The target is Replication factor A protein 3 from Mucoromycotina.

Target sequence: MEKPTPRINSGLRQKYIDKTVRLTGKVVSFTGESALVESSDGGQIIIKTNRDTTWGTSYVELIGRVEKDFTFTEFSSINLGENIDLKLVDKVVEYGQKYPDLFE

Starting minibinder sequence: GKEKEKEKKEENRGSAYILRQFAKELLEGMRKKGRVNPGIDEEKMKKLIDSEDLTAKEMMEIIQEILRKYLREEEEEEEQ

Here is the predicted structure of the unmutated complex.
């Protein structure tokens, strides 16, 4: 079975530079070619959006790459609706880091 | 009222999606380590993955119980 793509928050970007990861958050603003997303730990991340990106809800899960300048290049996205509990999402991120033998 | 409960259900739907995906990943990781109890742990995981009636908080509590049990078993194995 394939290992799942890691889930991160803004604080974990250094660890995952040049890696493909999942990022869950709230869309703060969107300017067509980039976006600002508040991640599960409250930090805001600049997203370089996919050309075909159409975010239809306030909360999204992104798959993409963490760049060396700490921006995030989006590969794909999933709409998660208008309201999610980011504190629970951040616990999921924490558990992936705490139990790496289960998810690596 | 009803509108407040609808808002909570809507919040739980998005959060529940994330928790369901995480539960699937957790189960798979435990299977690779040979640490799945086929009776009780699989039944709890199946309820997590398949149920539409659990709140996100209830899902997280089940996840935490499973992880607490996993950590306890790993500690016992290392001590031996």

Every structure and every effect on binding described here is a computer prediction, not a measurement.

The first round makes the mutation E28R in helix 1 of the binder, and predicted binding is improved. The glutamate touches only target M1. The arginine lies along target M1, K3 and P4 and hydrogen bonds to the backbone of E2 and E104, reaching both ends of the target chain. A long side chain tipped with hydrogen bond donors probably suits these backbone carbonyls better than an acid does. Nearby, binder K32 trades its backbone bond to target M1 for one to E104. E28R is kept, and this design becomes the current lead.

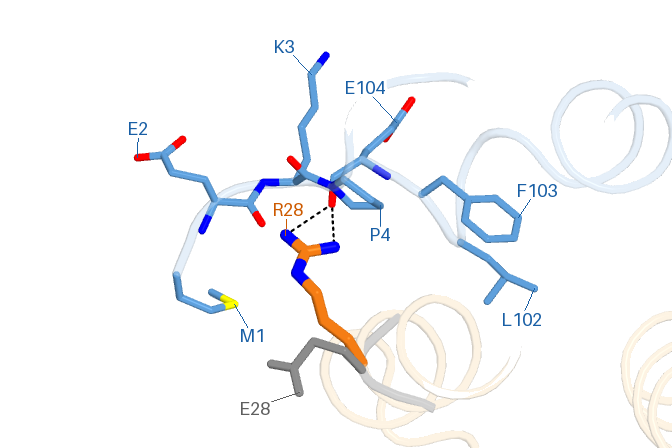
E28R beside target M1 to P4 and L102 to E104, with the old side chain in gray, the new one in orange and target residues in blue. The close-ups each come from a single predicted structure, whose polar contacts are dashed; the text counts only contacts that most of the models share.

Next comes F22L, also in helix 1, which scores below the current lead. The phenylalanine sits against a hydrophobic patch formed by target V92, Y95 and F103. Leucine keeps V92 and F103 but no longer reaches Y95, and binder M30 and Y70 lose their contacts with target L102 and Y99, respectively. The patch seems to need the breadth of the aromatic ring, so F22 stays.

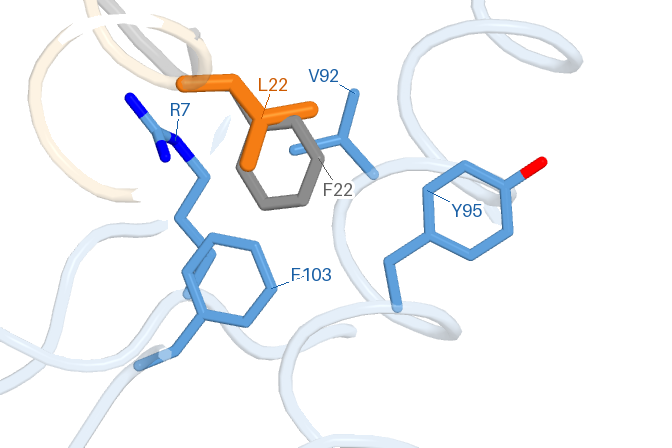
F22L with target R7, V92, Y95 and F103.

With E25I, predicted binding is reduced. This helix 1 glutamate does double duty, resting against target P4 and F103 while forming salt bridges with R7 and R22. Isoleucine preserves the nonpolar contacts but cannot pair with either arginine. Leaving that positive charge without a partner is the likely cost.

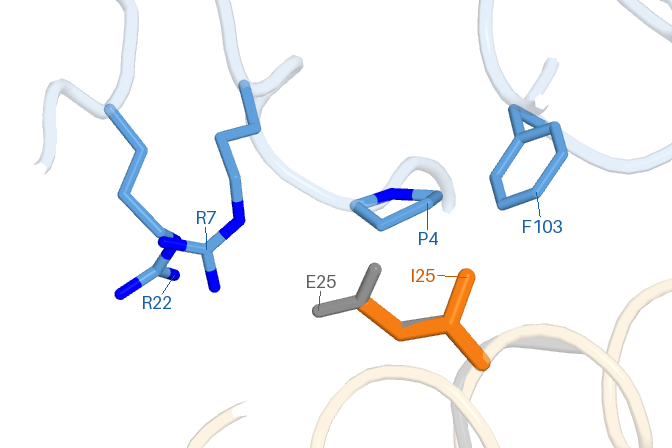
E25I with target P4, R7, R22 and F103.

I18L leaves predicted binding essentially unchanged. The isoleucine, on helix 1, contacts target L80, whereas the leucine meets T24, V89 and V92 instead. One set of largely hydrophobic contacts appears to be worth about as much as the other, and the current lead retains I18.

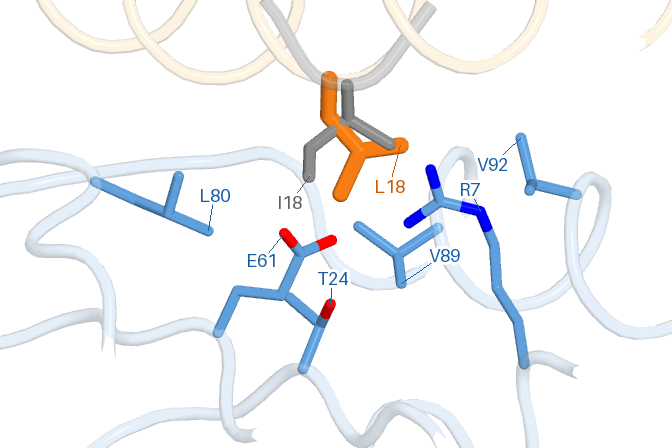
I18L among target R7, T24, E61, L80, V89 and V92.

The following round tries S15R, and the design scores far below the current lead. The small helix 1 serine hydrogen bonds to the backbone of target D85. Arginine touches D85 but makes neither that bond nor a salt bridge. Further along the helix, binder I18, E25 and R28 lose contact with target L80, P4 and M1, respectively. This suggests that a long, charged side chain fits poorly here and disturbs how the helix is seated.

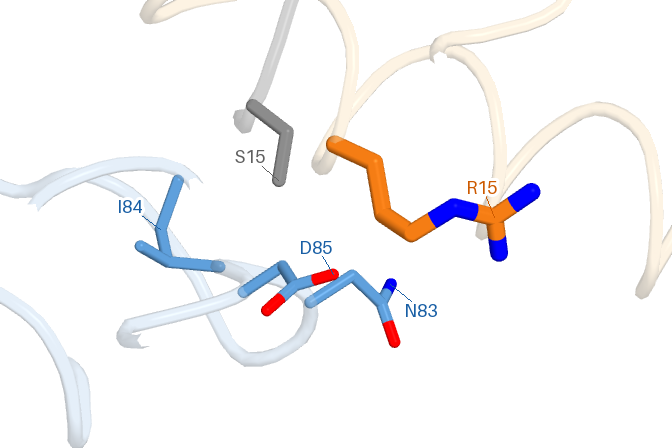
S15R next to target N83, I84 and D85.

In helix 3, L67Q reduces predicted binding. Both leucine and glutamine lie against target Y95 and Y99, but a polar amide is probably a poorer match for these rings than a hydrocarbon side chain. The hydrogen bond from binder Y70 to target D101 also disappears, as does the salt bridge from binder E25 to target R22. The leucine is retained.

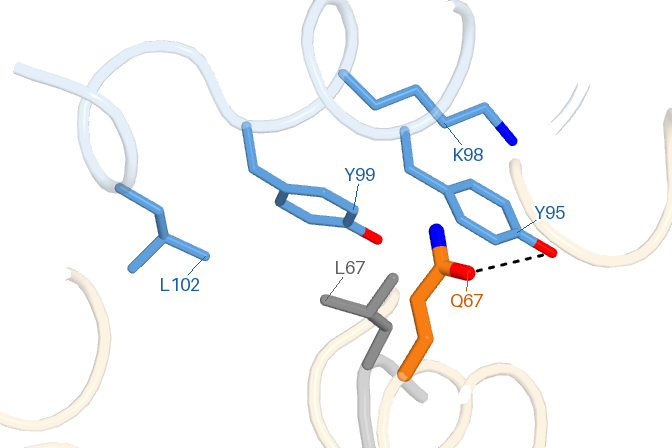
L67Q with target Y95, K98, Y99 and L102.

Back in helix 1, E25W scores below the current lead. Tryptophan keeps the contacts with target P4 and F103 and spreads onto E2 and K3, but it gives up the salt bridges to R7 and R22. Together with E25I, this suggests that the negative charge is what matters at this position, and that covering more surface does not make up for it.

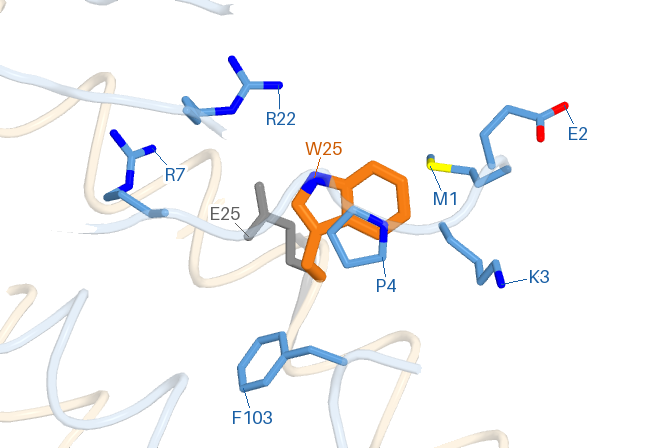
E25W with target M1 to P4, R7, R22 and F103.

I18T is tested next, and predicted binding is sharply reduced. The binder settles into a shifted pose, in which the threonine has left target L80 and only grazes R7 and R22. Binder E25 loses its salt bridge to target R22, and binder R28 loses its hold on target M1 and E2. Since leucine is tolerated here, the position appears to need a sizeable hydrophobic side chain to keep helix 1 in place, and threonine is both smaller and more polar.

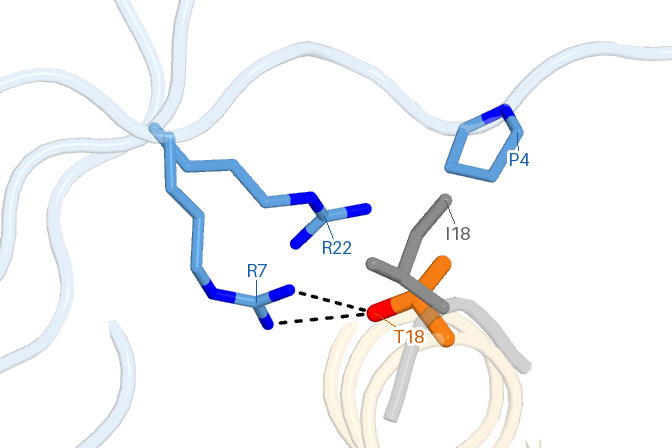
I18T with target P4, R7 and R22, with the old binder superimposed on the new pose.

E11R, toward the start of helix 1, scores about level with the current lead. The glutamate touches target N83, and the arginine extends this to I84 and D85. A positive charge might be expected to pair with D85, but no salt bridge forms, and the added contact brings no clear benefit. E11 stays.

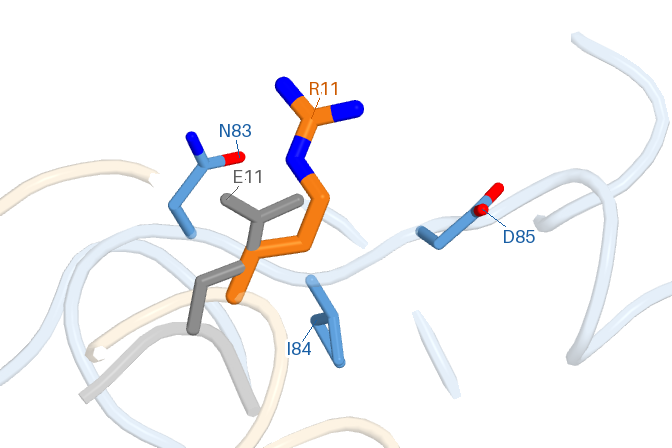
E11R beside target N83, I84 and D85.

After K33I, predicted binding is about the same. In the current lead this helix 1 lysine forms a salt bridge with target D101. Isoleucine leans on the neighboring L102 instead, and binder Y70 also loses its hydrogen bond to target D101. The new hydrophobic contact may offset the polar ones that go, but with no net gain the mutation is not carried forward.

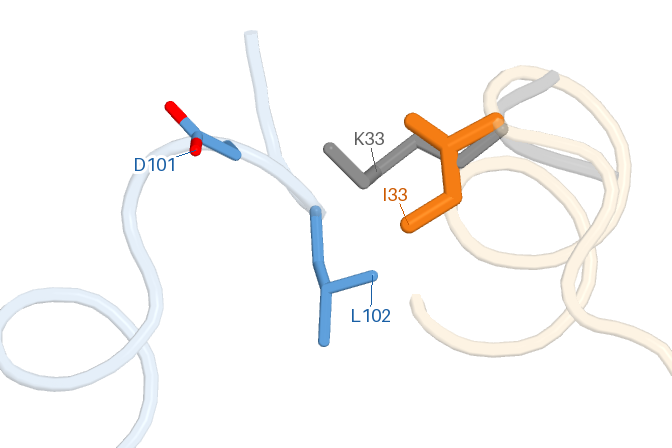
K33I with target D101 and L102.

The helix 1 mutation L26F scores below the current lead. Leucine makes only glancing contact with target L102 and F103, while phenylalanine presses against both. However, binder M30 comes away from target L102, binder Y70 from target Y99, and binder R28 swaps its bond to the backbone of target E104 for one to M1. The larger ring may win its own contacts by crowding out those of its neighbors.

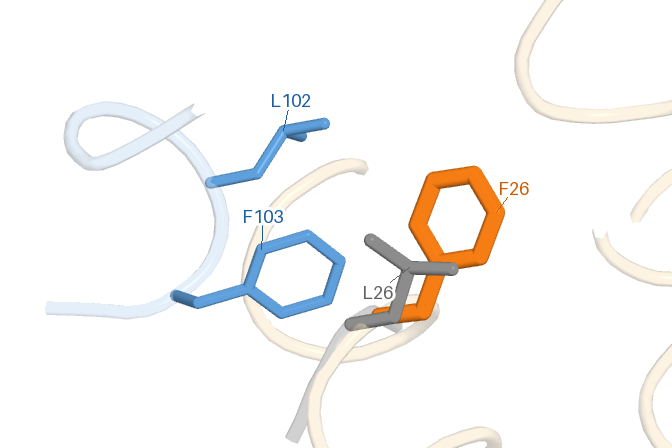
L26F against target L102 and F103.

With M60K in helix 3, predicted binding is greatly reduced. Methionine lies against target L88 and K91, and lysine keeps only L88. That small change in contacts hardly explains so large a drop. A plausible cause is the charge itself, which is placed beside a hydrophobic leucine and close to the target's own positive K91.

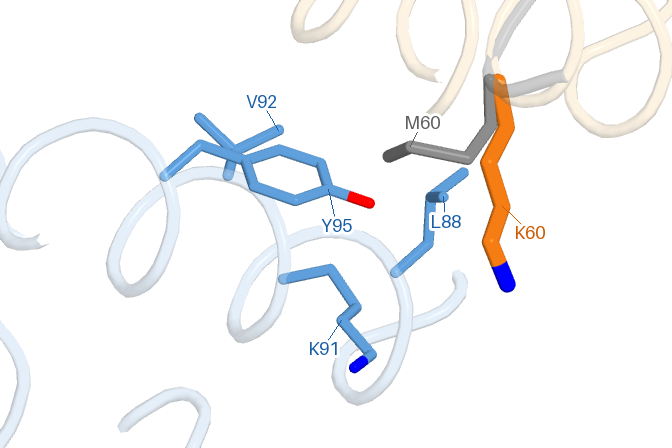
M60K with target L88, K91, V92 and Y95.

Further along helix 3, L71D scores above the current lead. The leucine simply rests against target Y99. Aspartate keeps that contact and adds a hydrogen bond to the tyrosine, whose hydroxyl is a natural partner for a carboxylate. Binder R28 also gains a bond to the backbone of target M1. The new bond to Y99 is the most direct explanation, and L71D joins E28R in the current lead.

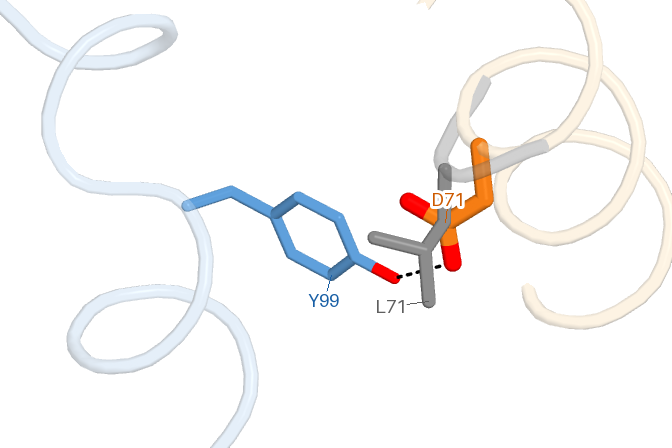
L71D next to target Y99.

L48M, in helix 2, leaves predicted binding unchanged. Neither side chain makes lasting contact with the target. Elsewhere, binder L19 picks up target L88 and V92 and binder L26 picks up target L102, while the salt bridge from binder E25 to target R22 is lost. These indirect shifts bring no net benefit, and L48 stays.

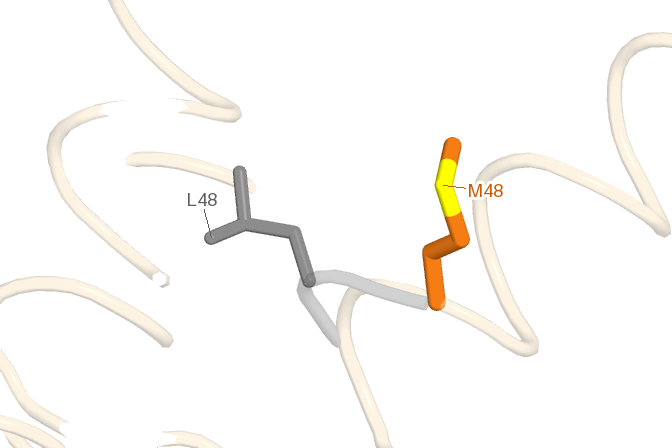
L48M, with no target residue near enough to be drawn.

The design with E74A also scores about level with the current lead. This helix 3 glutamate is near the like-charged target D101 in the starting design, but in the current lead it has no stable target contact, and neither does alanine. There may therefore be little repulsion to relieve. The bridge from binder E25 to target R22 again drops out at no clear cost, which suggests that it is dispensable while the one to R7 remains.

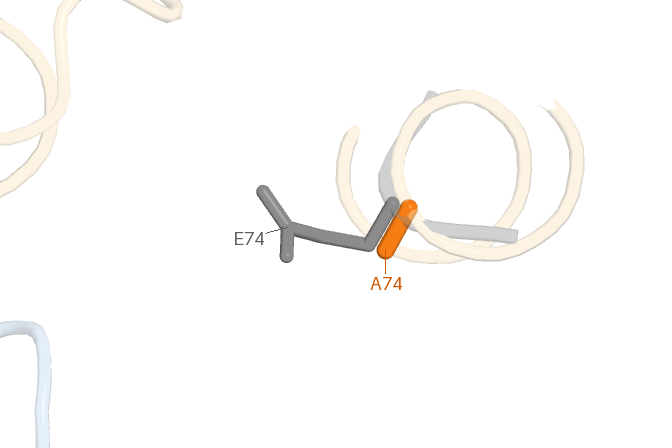
E74A, which has no target residue close enough to show.

For S15M, predicted binding is more or less unchanged. The serine's hydrogen bond to the backbone of target D85 gives way to hydrophobic contacts with I84, L88 and V89. Binder Y17 gains target I78, while binder M60 loses target K91. The serine's bond is evidently replaceable, so the trouble with S15R more likely lies in arginine's charge or reach than in that lost bond alone. The current lead keeps S15.

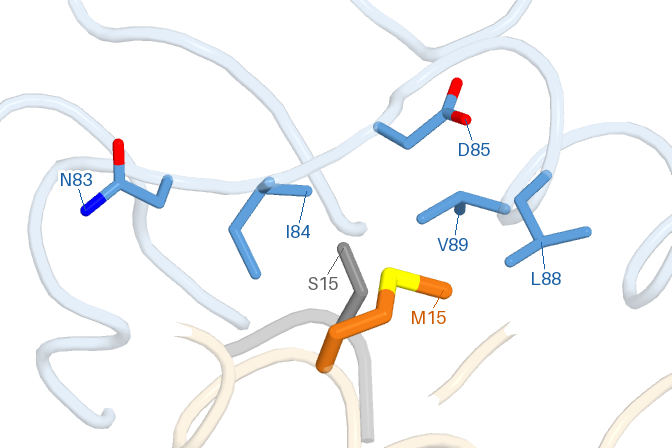
S15M with target N83, I84, D85, L88 and V89.

G29V in helix 1 scores far below the current lead. The glycine only brushes target L102, and valine makes contact with both P4 and L102. At the same time, binder E25 loses target F103 and binder R28 loses target M1. The helix probably passes so close to the target here that a branched side chain acts as a wedge, displacing more valuable interactions.

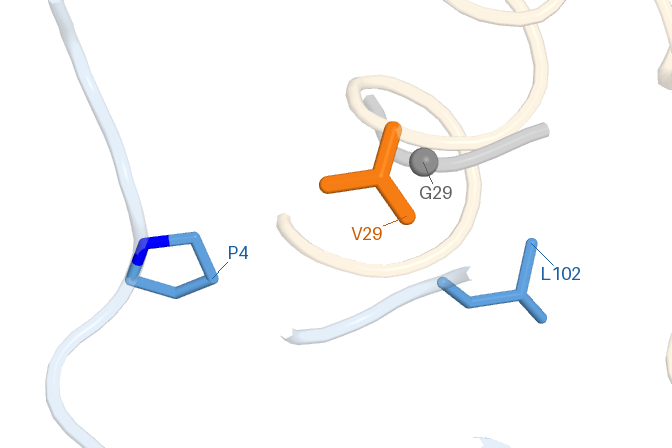
G29V with target P4 and L102.

S15I makes no appreciable difference to predicted binding. Isoleucine replaces the hydrogen bond to target D85 with contacts to I84 and L88. Binder Y17 and I18 gain target I78 and T24, respectively, while binder E11 and M60 lose target N83 and K91. As with methionine, the exchange seems to be an even one, and the mutation is not kept.

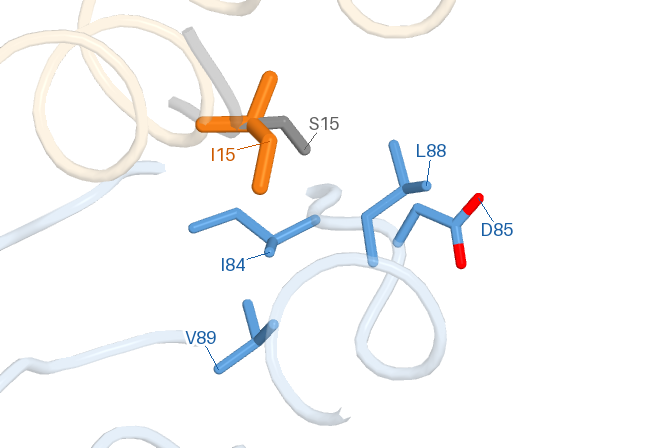
S15I with target I84, D85, L88 and V89.

The best design overall carries E28R and L71D. It scores above the starting design, and its interface is predicted with confidence.

Final sequence: GKEKEKEKKEENRGSAYILRQFAKELLRGMRKKGRVNPGIDEEKMKKLIDSEDLTAKEMMEIIQEILRKYDREEEEEEEQ

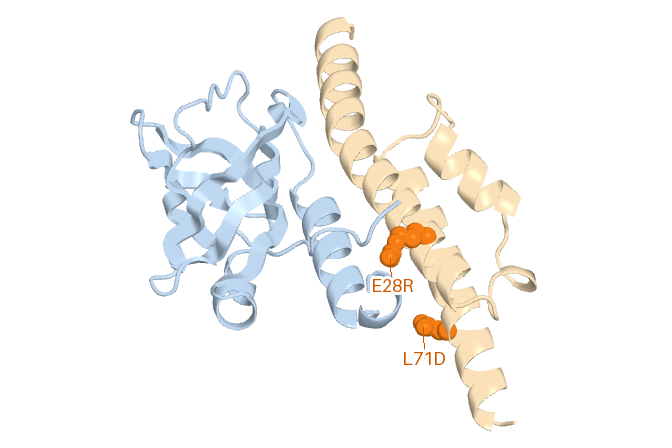
The final complex, with the target in pale blue, the binder in pale orange and the side chains that differ from the start as orange spheres.

For this target, the predictions favor a hydrophobic center supplied by binder helices 1 and 3. That means an aromatic ring at position 22 against target V92, Y95 and F103, isoleucine or leucine at 18, methionine rather than lysine at 60 beside target L88 and K91, and leucine rather than glutamine at 67 against target Y95 and Y99. Around this center they favor polar residues with specific partners: glutamate at 25 for target R7 and R22, arginine at 28 for the backbone at the target's two termini, and aspartate at 71 for target Y99.

Binder positions 11, 33, 48 and 74 tolerate the replacements tried, and position 15 accepts serine, methionine or isoleucine. The predictions argue against a positive charge at 15 or 60, a small polar residue at 18, and hydrophobic replacements for the acid at 25. They also disfavor added bulk near target L102, where leucine at 26 and glycine at 29 appear to leave room for the neighboring contacts.